# Substitutions in an antibody Fv against a RelE/ParE family toxin

Target, a type II toxin-antitoxin system RelE/ParE family toxin from Holophagaceae: MATLKILFTDRALREMREILGFIAQDNPGAASDLAEQIMKSLDNKARFPKSGRRIPEAPDHPARELILPPCRIFYSMNEKALHVLGLIRSEQQFLLSRLGH

Starting Fv, numbered sequentially along each chain: VH: QVQLQESGPGLVKPSETLSLTCTVSGGSIYVADWSWIRQPPGKGLEWIGYIDFIAITEYNPSLKSRVTISVDTAKNQFSLNLNSVTAADTAVYYCARSKILITPLGFILLGMDVWGQGTPVTVSS VL: DIVMTQSPLSLPVTPGEPASMSCRSSQSLVNLDGKNSLDWYLQKPGQSPQLLIYLGSNRYSGVSDRFSGSGSGTNFTLKISRVEAEDVGVYYCMQDLQVPFTFGPGTKVDIK

This is the structural model for those sequences.
Amino acid sequence: MATLKILFTDRALREMREILGFIAQDNPGAASDLAEQIMKSLDNKARFPKSGRRIPEAPDHPARELILPPCRIFYSMNEKALHVLGLIRSEQQFLLSRLGH
Amino acid sequence: QVQLQESGPGLVKPSETLSLTCTVSGGSIYVADWSWIRQPPGKGLEWIGYIDFIAITEYNPSLKSRVTISVDTAKNQFSLNLNSVTAADTAVYYCARSKILITPLGFILLGMDVWGQGTPVTVSS
Amino acid sequence: DIVMTQSPLSLPVTPGEPASMSCRSSQSLVNLDGKNSLDWYLQKPGQSPQLLIYLGSNRYSGVSDRFSGSGSGTNFTLKISRVEAEDVGVYYCMQDLQVPFTFGPGTKVDIK
Repeated sequence: MATLKILFTDRALREMREILGFIAQDNPGAASDLAEQIMKSLDNKARFPKSGRRIPEAPDHPARELILPPCRIFYSMNEKALHVLGLIRSEQQFLLSRLGH
Repeated sequence: QVQLQESGPGLVKPSETLSLTCTVSGGSIYVADWSWIRQPPGKGLEWIGYIDFIAITEYNPSLKSRVTISVDTAKNQFSLNLNSVTAADTAVYYCARSKILITPLGFILLGMDVWGQGTPVTVSS
Repeated sequence: DIVMTQSPLSLPVTPGEPASMSCRSSQSLVNLDGKNSLDWYLQKPGQSPQLLIYLGSNRYSGVSDRFSGSGSGTNFTLKISRVEAEDVGVYYCMQDLQVPFTFGPGTKVDIK
């Protein structure tokens, strides 16, 4: 089975940099470890895209979430690609606009 | 310790595609920039391009129309394709890794700290 | 493109004596974090390049403390406090502030 290509939206890239940058203030090694875990987890979802659960705050939205503490990662897929839509820290308020439209 | 090894044909005919693979051992392919660099005989170093850990590529504008860099995370490899080669593409080709420092303001490159041995490529014409 | 120049292009040295070489860029190499995106590499005869100095002045792990980098902005210097025979080769500076990343033409260090 083909692995989906992983594509980040501009919002997702900015949000990832913000989360990693916050951790890097105290522990650059932990920031690097989290970045690696994020990419490994997304590779797994690129092979098994329906394995992520629906977003509890928006259960009717087709996007899915991947829980990787301290992050919640939101993604969608089509037949060509897995799109990373956003990343928040677990304590952040979920906003539907993060998923695009 | 991370080690890099280039592989591919040493001889390529003009107008054909040069394809090289860099195999990463002793570490993961994540959280680094992966570059290709070449050195024509008796000359200096030319950066070809990179692929970063989120699979974004950047290429030297002089080569951009002919070059593709890709990654295969399952095989721990990244690759170079250079189309429509000429004698001017004869060089030793190197792959290299740059570590990334993650800071609150962004990602900083820490220099290319691991290099492959280099693989000579001749374009015969 | 950021143009990198180096001087001298050829540097004959005597073992035991100090050596110095310079690298200039056509524009400032200071990044958003206030650090210089300038590296120094040594390519010994028949070998791949090896990293000596990154971010203008940081010595890479395992590199002899005889090597030091200094400078900021557009003007950078690499110094060897006591030259040894194994220091022979071509020294390149490189900027990785913006694409395309560019190398200087190299300073060839050779024993007199």

All structures and rankings here come from computed predictions, not from measurements.

1. The candidate with VH S28R, F53I and I102L ranks far lower than the starting design, which stays the baseline. In the baseline, VH Ser28 hydrogen-bonds to target Glu36, VH Phe53 packs against target Met39, and VH Ile102 meets target Leu20 and Ala31. The candidate has no reliable pose, so its new contacts are unknown.

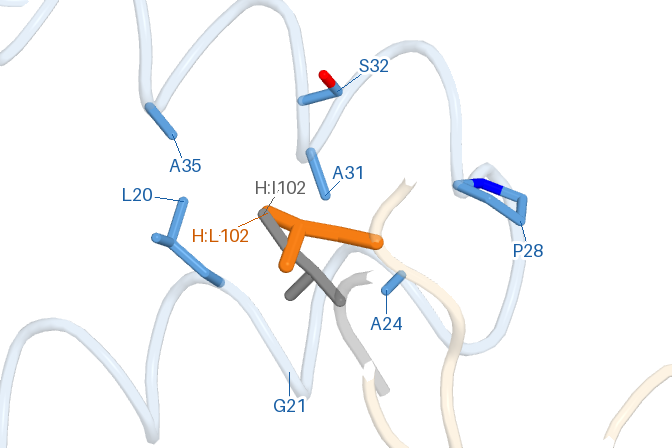
VH I102L near target Leu20, Ala24 and Ala31, with the old side chain gray, the new one orange and target residues blue. Dashes in these pictures mark polar contacts in a single prediction; the text follows the consensus of the predictions, so the two can differ.

2. VH S28T, V31S, I54M and P104Y together rank far lower. VH Val31 ordinarily rests on target Ala35 and Glu36, VH Ile54 on target Phe8 and Met39, and VH Pro104 on target Gly21 and Gln25. All three heavy-chain CDRs change at once, and the uncertain model cannot single out a cause.

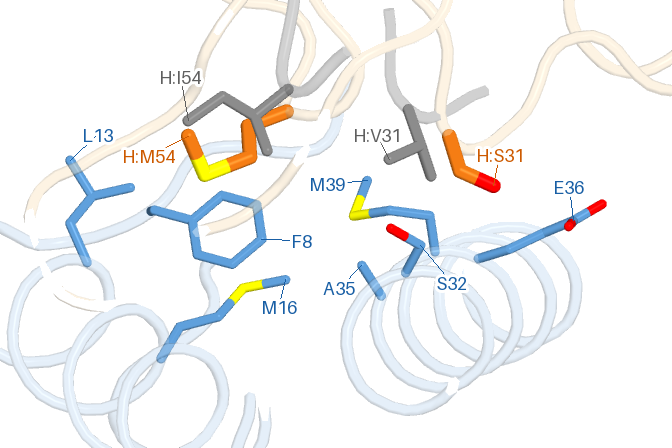
VH I54M and V31S with target Phe8, Ala35, Glu36 and Met39.

3. With VH S28R, I54S and P104L, the design ranks far lower and cannot be placed with confidence. A small polar serine at VH 54 may cover target Phe8 and Met39 poorly, though the other two substitutions also alter contact residues.

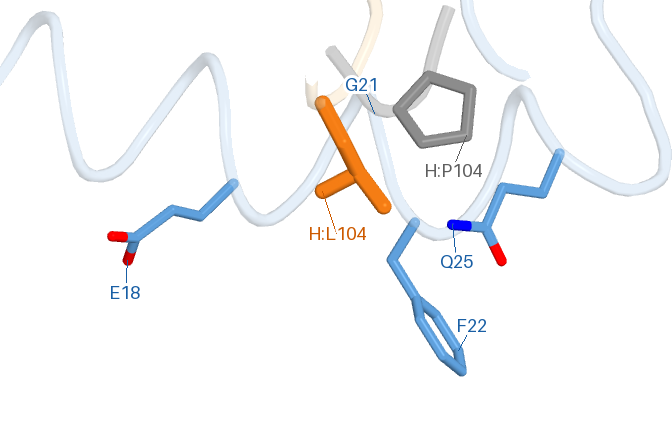
VH P104L beside target Gly21, Phe22 and Gln25.

4. Combining VH S28A, Y30S, F53Y and T103S gives a far lower rank and no dependable pose. Baseline VH Tyr30 lies along target Glu36, Met39, Lys40 and Asp43 and hydrogen-bonds to Asp43. Serine is probably too short for that stretch of helix, and alanine at VH 28 lacks a hydroxyl for target Glu36.

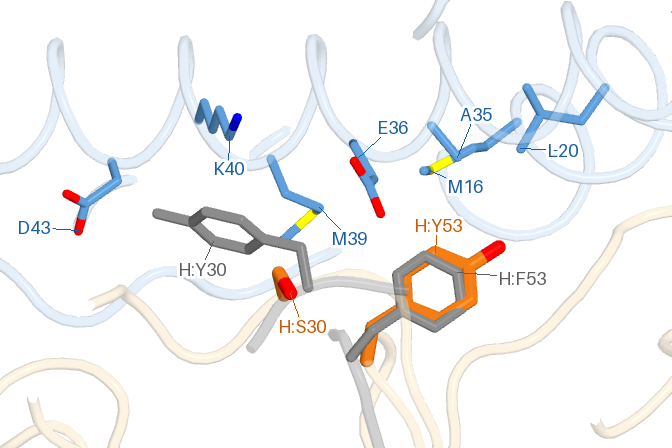
VH Y30S and F53Y near target Glu36, Met39, Lys40 and Asp43.

5. VH I54L, I56W and L101T rank lower. In the baseline, VH Ile56 only grazes target Leu13, and VH Leu101 target Pro28. A bulky tryptophan could disturb the neighboring packing of CDR-H2 on target Phe8, but the model is too uncertain to show this.

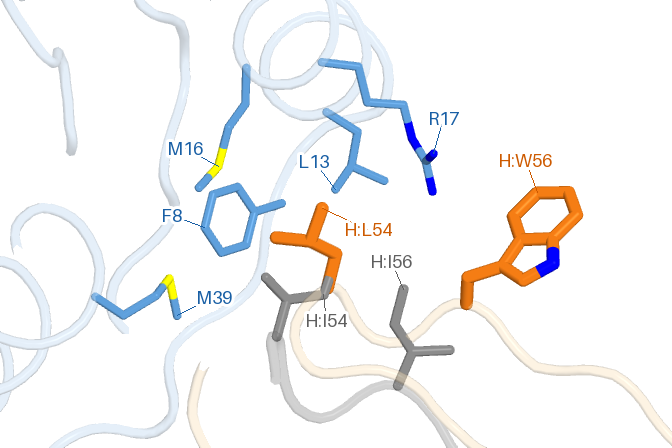
VH I54L and I56W with target Phe8, Leu13 and Met39.

6. A candidate carrying VH Y30F, F53S and F107Y ranks far lower, with its placement unresolved. It gives up the hydroxyl that bonds to target Asp43 and the ring against target Met39, and adds a hydroxyl to VH Phe107, which sits on target Arg17 and Leu20. Any of these could contribute.

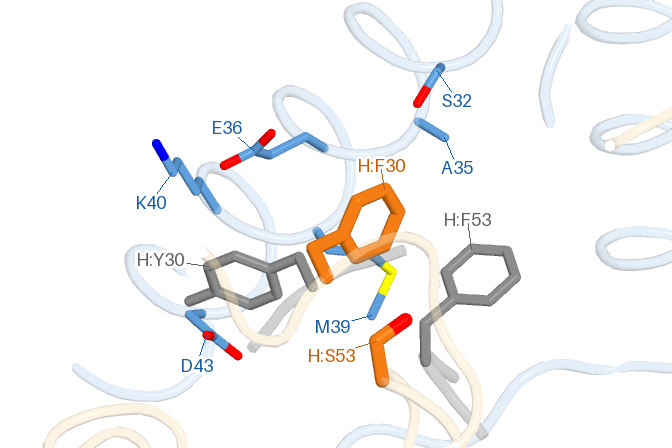
VH Y30F and F53S, laid onto the baseline pose, near target Glu36, Met39 and Asp43.

7. The set VH I54T, L101I, P104T and F107Q ranks lower. Three nonpolar contact residues, VH Ile54, Pro104 and Phe107, become polar, which plausibly suits target Phe8, Met39 and Leu20 less well. No trustworthy pose is available to check this.

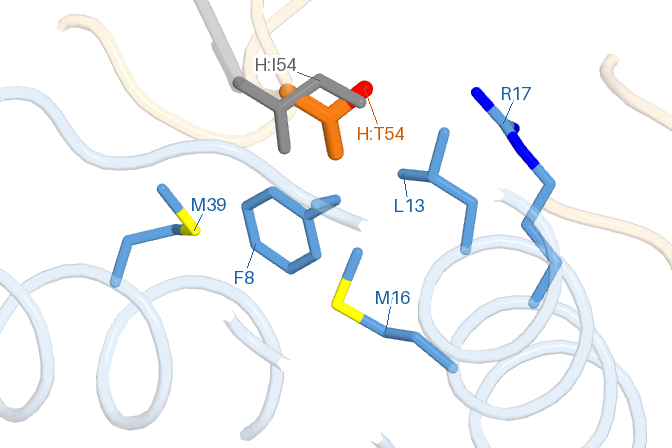
VH I54T near target Phe8, Leu13 and Met39.

8. VH Y30D, I56V, P104Y and F107W leave the design ranked far lower, without a settled pose. Aspartate at VH 30 would put a negative charge near target Glu36 and Asp43, and two larger rings may crowd CDR-H3 against the target helix bearing Arg17 and Gly21.

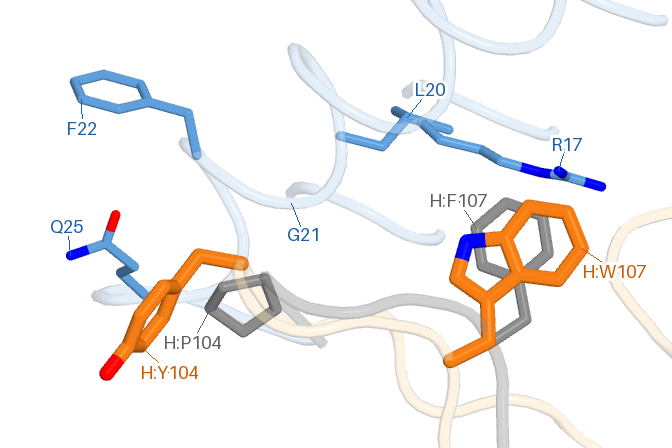
VH P104Y and F107W with target Arg17, Leu20, Gly21 and Gln25.

9. After VH S28D, Y30S and F53Y, the rank is far lower and the binding position is uncertain. As in candidate 4, the long contact made by VH Tyr30 is probably missed. Aspartate at VH 28 may also repel target Glu36, the serine's former partner.

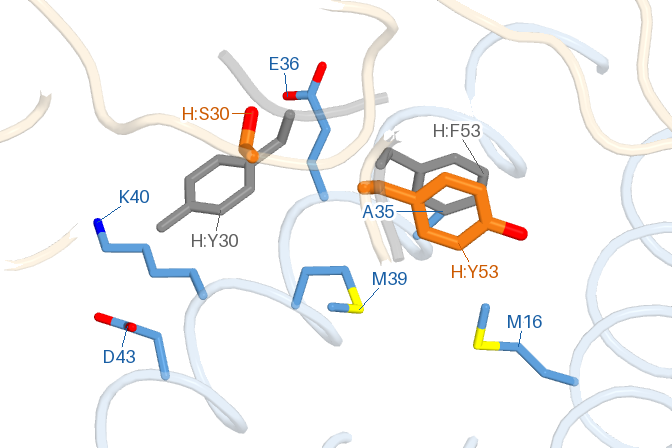
VH Y30S and F53Y beside target Met16, Glu36, Met39 and Asp43.

10. VH S28Y, Y30N, F53G and I54L rank far lower as a group. Three of the replaced residues pack against target Met39 in the baseline, and two of those lose their rings. Poorer cover of that methionine is a reasonable guess, although the new contacts cannot be read.

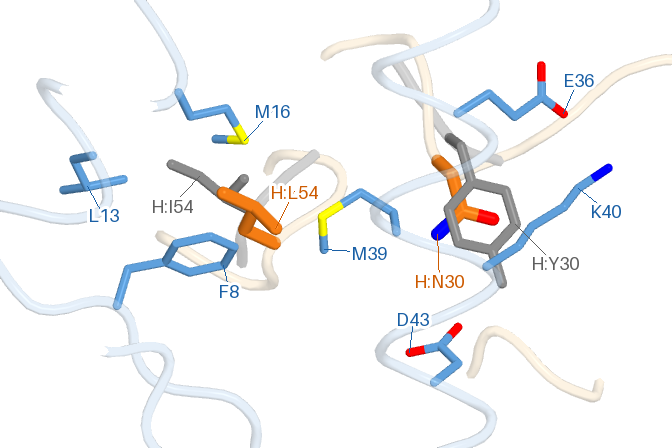
VH Y30N and I54L, laid onto the baseline pose, with target Phe8, Met39 and Asp43.

11. The candidate with VH S28R, F53Y, I54N and P104V ranks far lower and has no credible pose. Both CDR-H2 substitutions bring polar groups to the nonpolar patch at target Phe8 and Met39, where burying them could be costly.

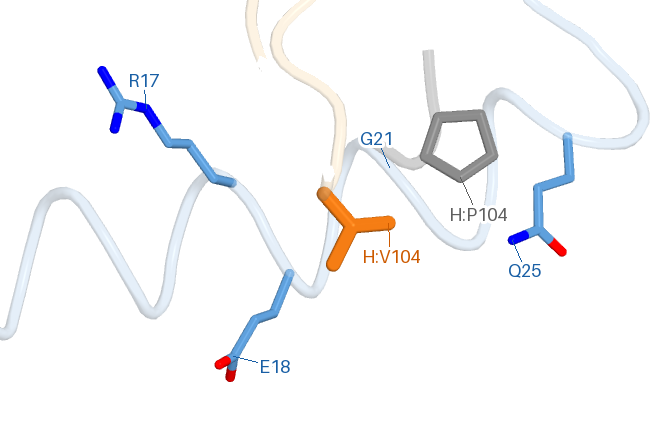
VH P104V near target Arg17, Gly21 and Gln25.

12. VH P104L and G106L with VL D96E and F101H rank higher, and all four carry into a new baseline. VH Leu104 keeps the proline's contacts with target Gly21 and Gln25, VH Leu106 brushes target Arg17, and VH Ile102 gains target Ala24. Neither VL position has a steady target contact before or after. Closer CDR-H3 packing may explain the gain, since a helical glycine leaves room for a nonpolar side chain. Candidate 3 also had VH P104L, so its companions appear to matter.

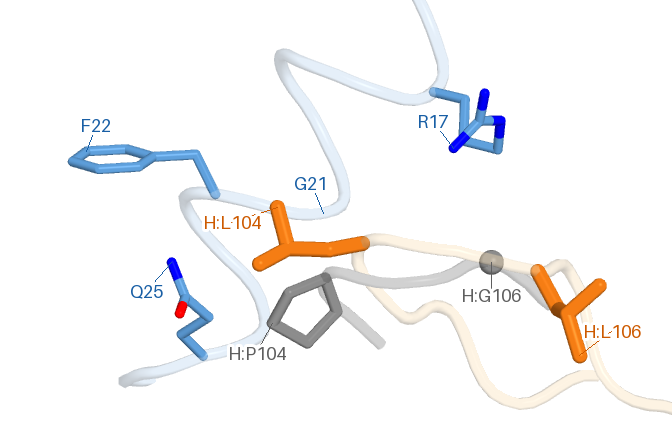
VH P104L and G106L with target Arg17, Gly21, Phe22 and Gln25.

13. Adding VH I54S and L105F and VL L97F ranks far lower than the new baseline and leaves the pose in doubt. Baseline VH Ile54 now touches target Phe8, Leu13 and Met39, while VH Leu105 only skims target Arg17 and VL Leu97 has no lasting contact. Serine at that nonpolar patch is again a suspect.

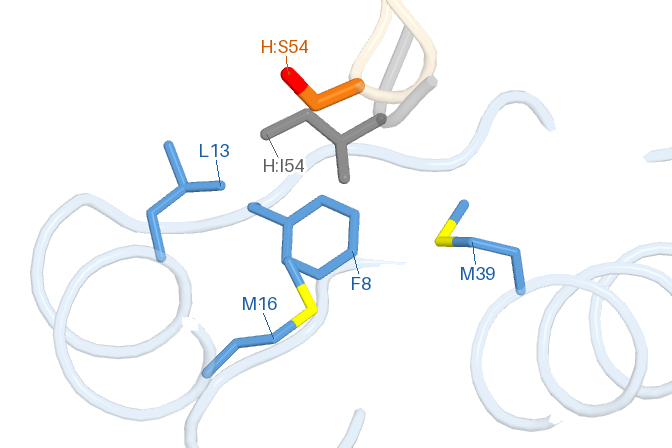
VH I54S near target Phe8, Leu13, Met16 and Met39.

14. VH L104P with VL Y60A and H101F, two of them reversions, ranks lower. The restored proline meets target Gly21 and Gln25 just as leucine does, and neither VL site steadily touches the target. The contacts do not explain the drop.

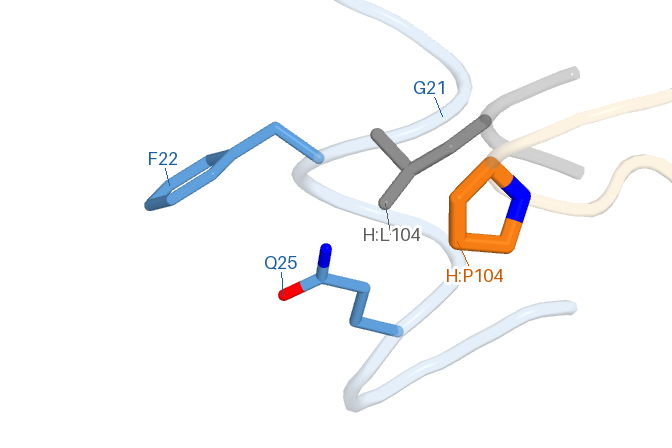
VH L104P beside target Gly21, Phe22 and Gln25.

15. With VH S28Y, Y30D, I54T and T103S, the candidate ranks far lower and is not reliably positioned. It replaces the hydrogen-bond partners of target Glu36 and Asp43, brings an acid to that acidic surface, and makes VH 54 more polar. Each is a plausible cost.

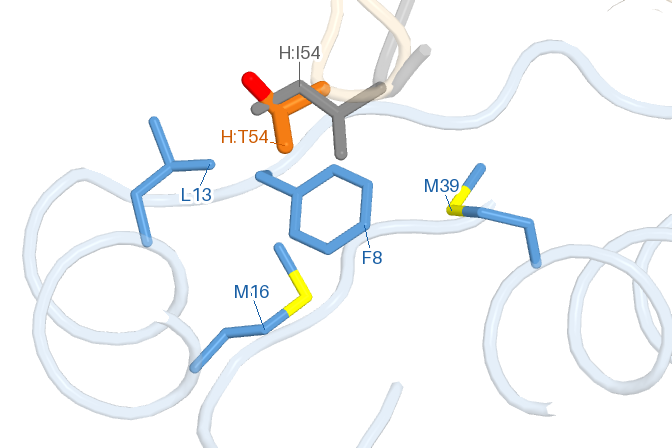
VH I54T with target Phe8, Leu13, Met16 and Met39.

16. VH D52L and I54M with VL V30L rank far higher, and this candidate becomes the baseline. VH Ile54 covered target Phe8, Leu13 and Met39, whereas the flexible methionine lies against Met39 and Asp43. VH Ala55 now packs on target Ile6 and Phe8 in a strand, and the VH Leu105 backbone hydrogen-bonds to target Arg17. VH Ile102 loses target Ala24 and Ala31. Neither VH 52 nor VL 30 contacts the target steadily, before or after. The loops seem to settle differently, but VH I54M also appeared in candidate 2 and cannot take sole credit.

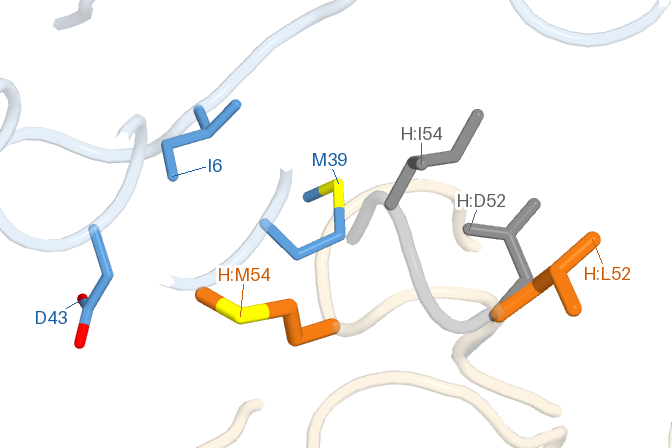
VH I54M and D52L, with the old binder laid onto the new pose, near target Ile6, Met39 and Asp43.

17. Three tryptophans, VH A55W, L104W and F107W, rank far lower. VH Trp55 trades target Ile6 for Met39, and VH Trp104 loses target Phe22. VH Trp107 adds target Met16 and Leu20 to the phenylalanine's Leu13 and Arg17, and VH Ile102 regains target Ala31. However, the backbone hydrogen bonds from VH 104 and 105 to target Arg17 both disappear, suggesting that the extra bulk displaces CDR-H3.

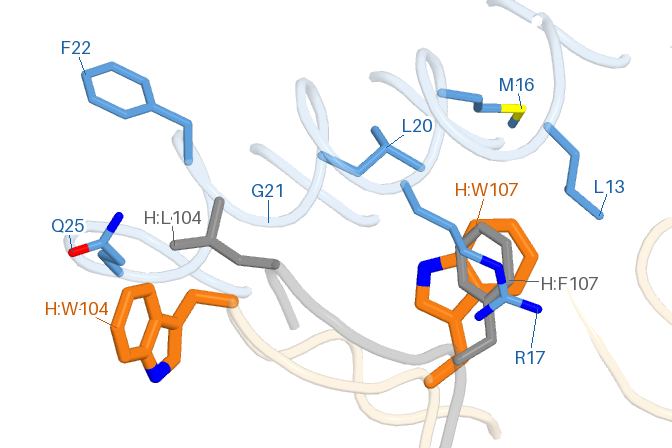
VH L104W and F107W with target Leu13, Arg17, Leu20, Phe22 and Gln25.

18. VH S28R, F53L and F107Y produce a far lower rank. VH Arg28 forms a salt bridge with target Asp43 in place of the serine's bond to Glu36. VH Leu53 keeps target Met16 but loses Met39, and VH Tyr107 hydrogen-bonds to target Arg17 but leaves Leu13. VH Met54 also loses target Asp43, and VH Leu105 its backbone bond to target Arg17. The new polar contacts apparently do not repay these losses.

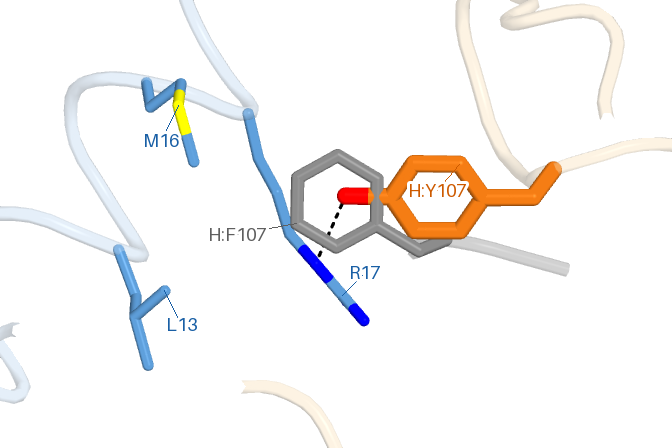
VH F107Y beside target Leu13, Met16 and Arg17.

Candidate 16 is the best design overall, ranking far higher than the start with a confidently predicted interface. It carries VH D52L, I54M, P104L and G106L and VL V30L, D96E and F101H.

Its sequence: VH: QVQLQESGPGLVKPSETLSLTCTVSGGSIYVADWSWIRQPPGKGLEWIGYILFMAITEYNPSLKSRVTISVDTAKNQFSLNLNSVTAADTAVYYCARSKILITLLLFILLGMDVWGQGTPVTVSS VL: DIVMTQSPLSLPVTPGEPASMSCRSSQSLLNLDGKNSLDWYLQKPGQSPQLLIYLGSNRYSGVSDRFSGSGSGTNFTLKISRVEAEDVGVYYCMQELQVPHTFGPGTKVDIK

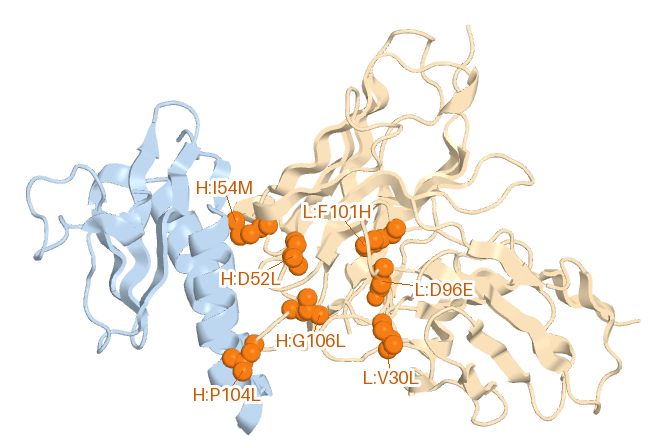
The final complex, with the target pale blue, the binder pale orange and side chains that differ from the start as orange spheres.

The predictions favor an interface carried by VH, although no substitution is tested alone and each preference is an inference. On the target helix running through Glu36 and Asp43, they favor neutral hydroxyls: VH Ser28 bonds to Glu36, and VH Tyr30 and framework Thr73 bond to Asp43. The Tyr30 ring and VH Val31 add packing along this helix.

The nonpolar patch of target Ile6, Phe8, Leu13, Met16 and Met39 is best matched by an aromatic VH Phe53, a flexible Met54, a small Ala55 and an aliphatic Ile56. In CDR-H3, the models favor nonpolar side chains: VH Ile102 on target Leu20, VH Leu104 over target Gly21, Phe22 and Gln25, and VH Phe107 on target Leu13 and Arg17. The backbone at VH 104 and 105 stays within hydrogen-bonding reach of that arginine.

The predictions disfavor charges at VH 28 or 30, loss of the Tyr30 or Phe53 ring, polar residues at VH 54, and added bulk that pulls CDR-H3's backbone from target Arg17. An extra salt bridge or wider packing does not by itself improve predicted binding.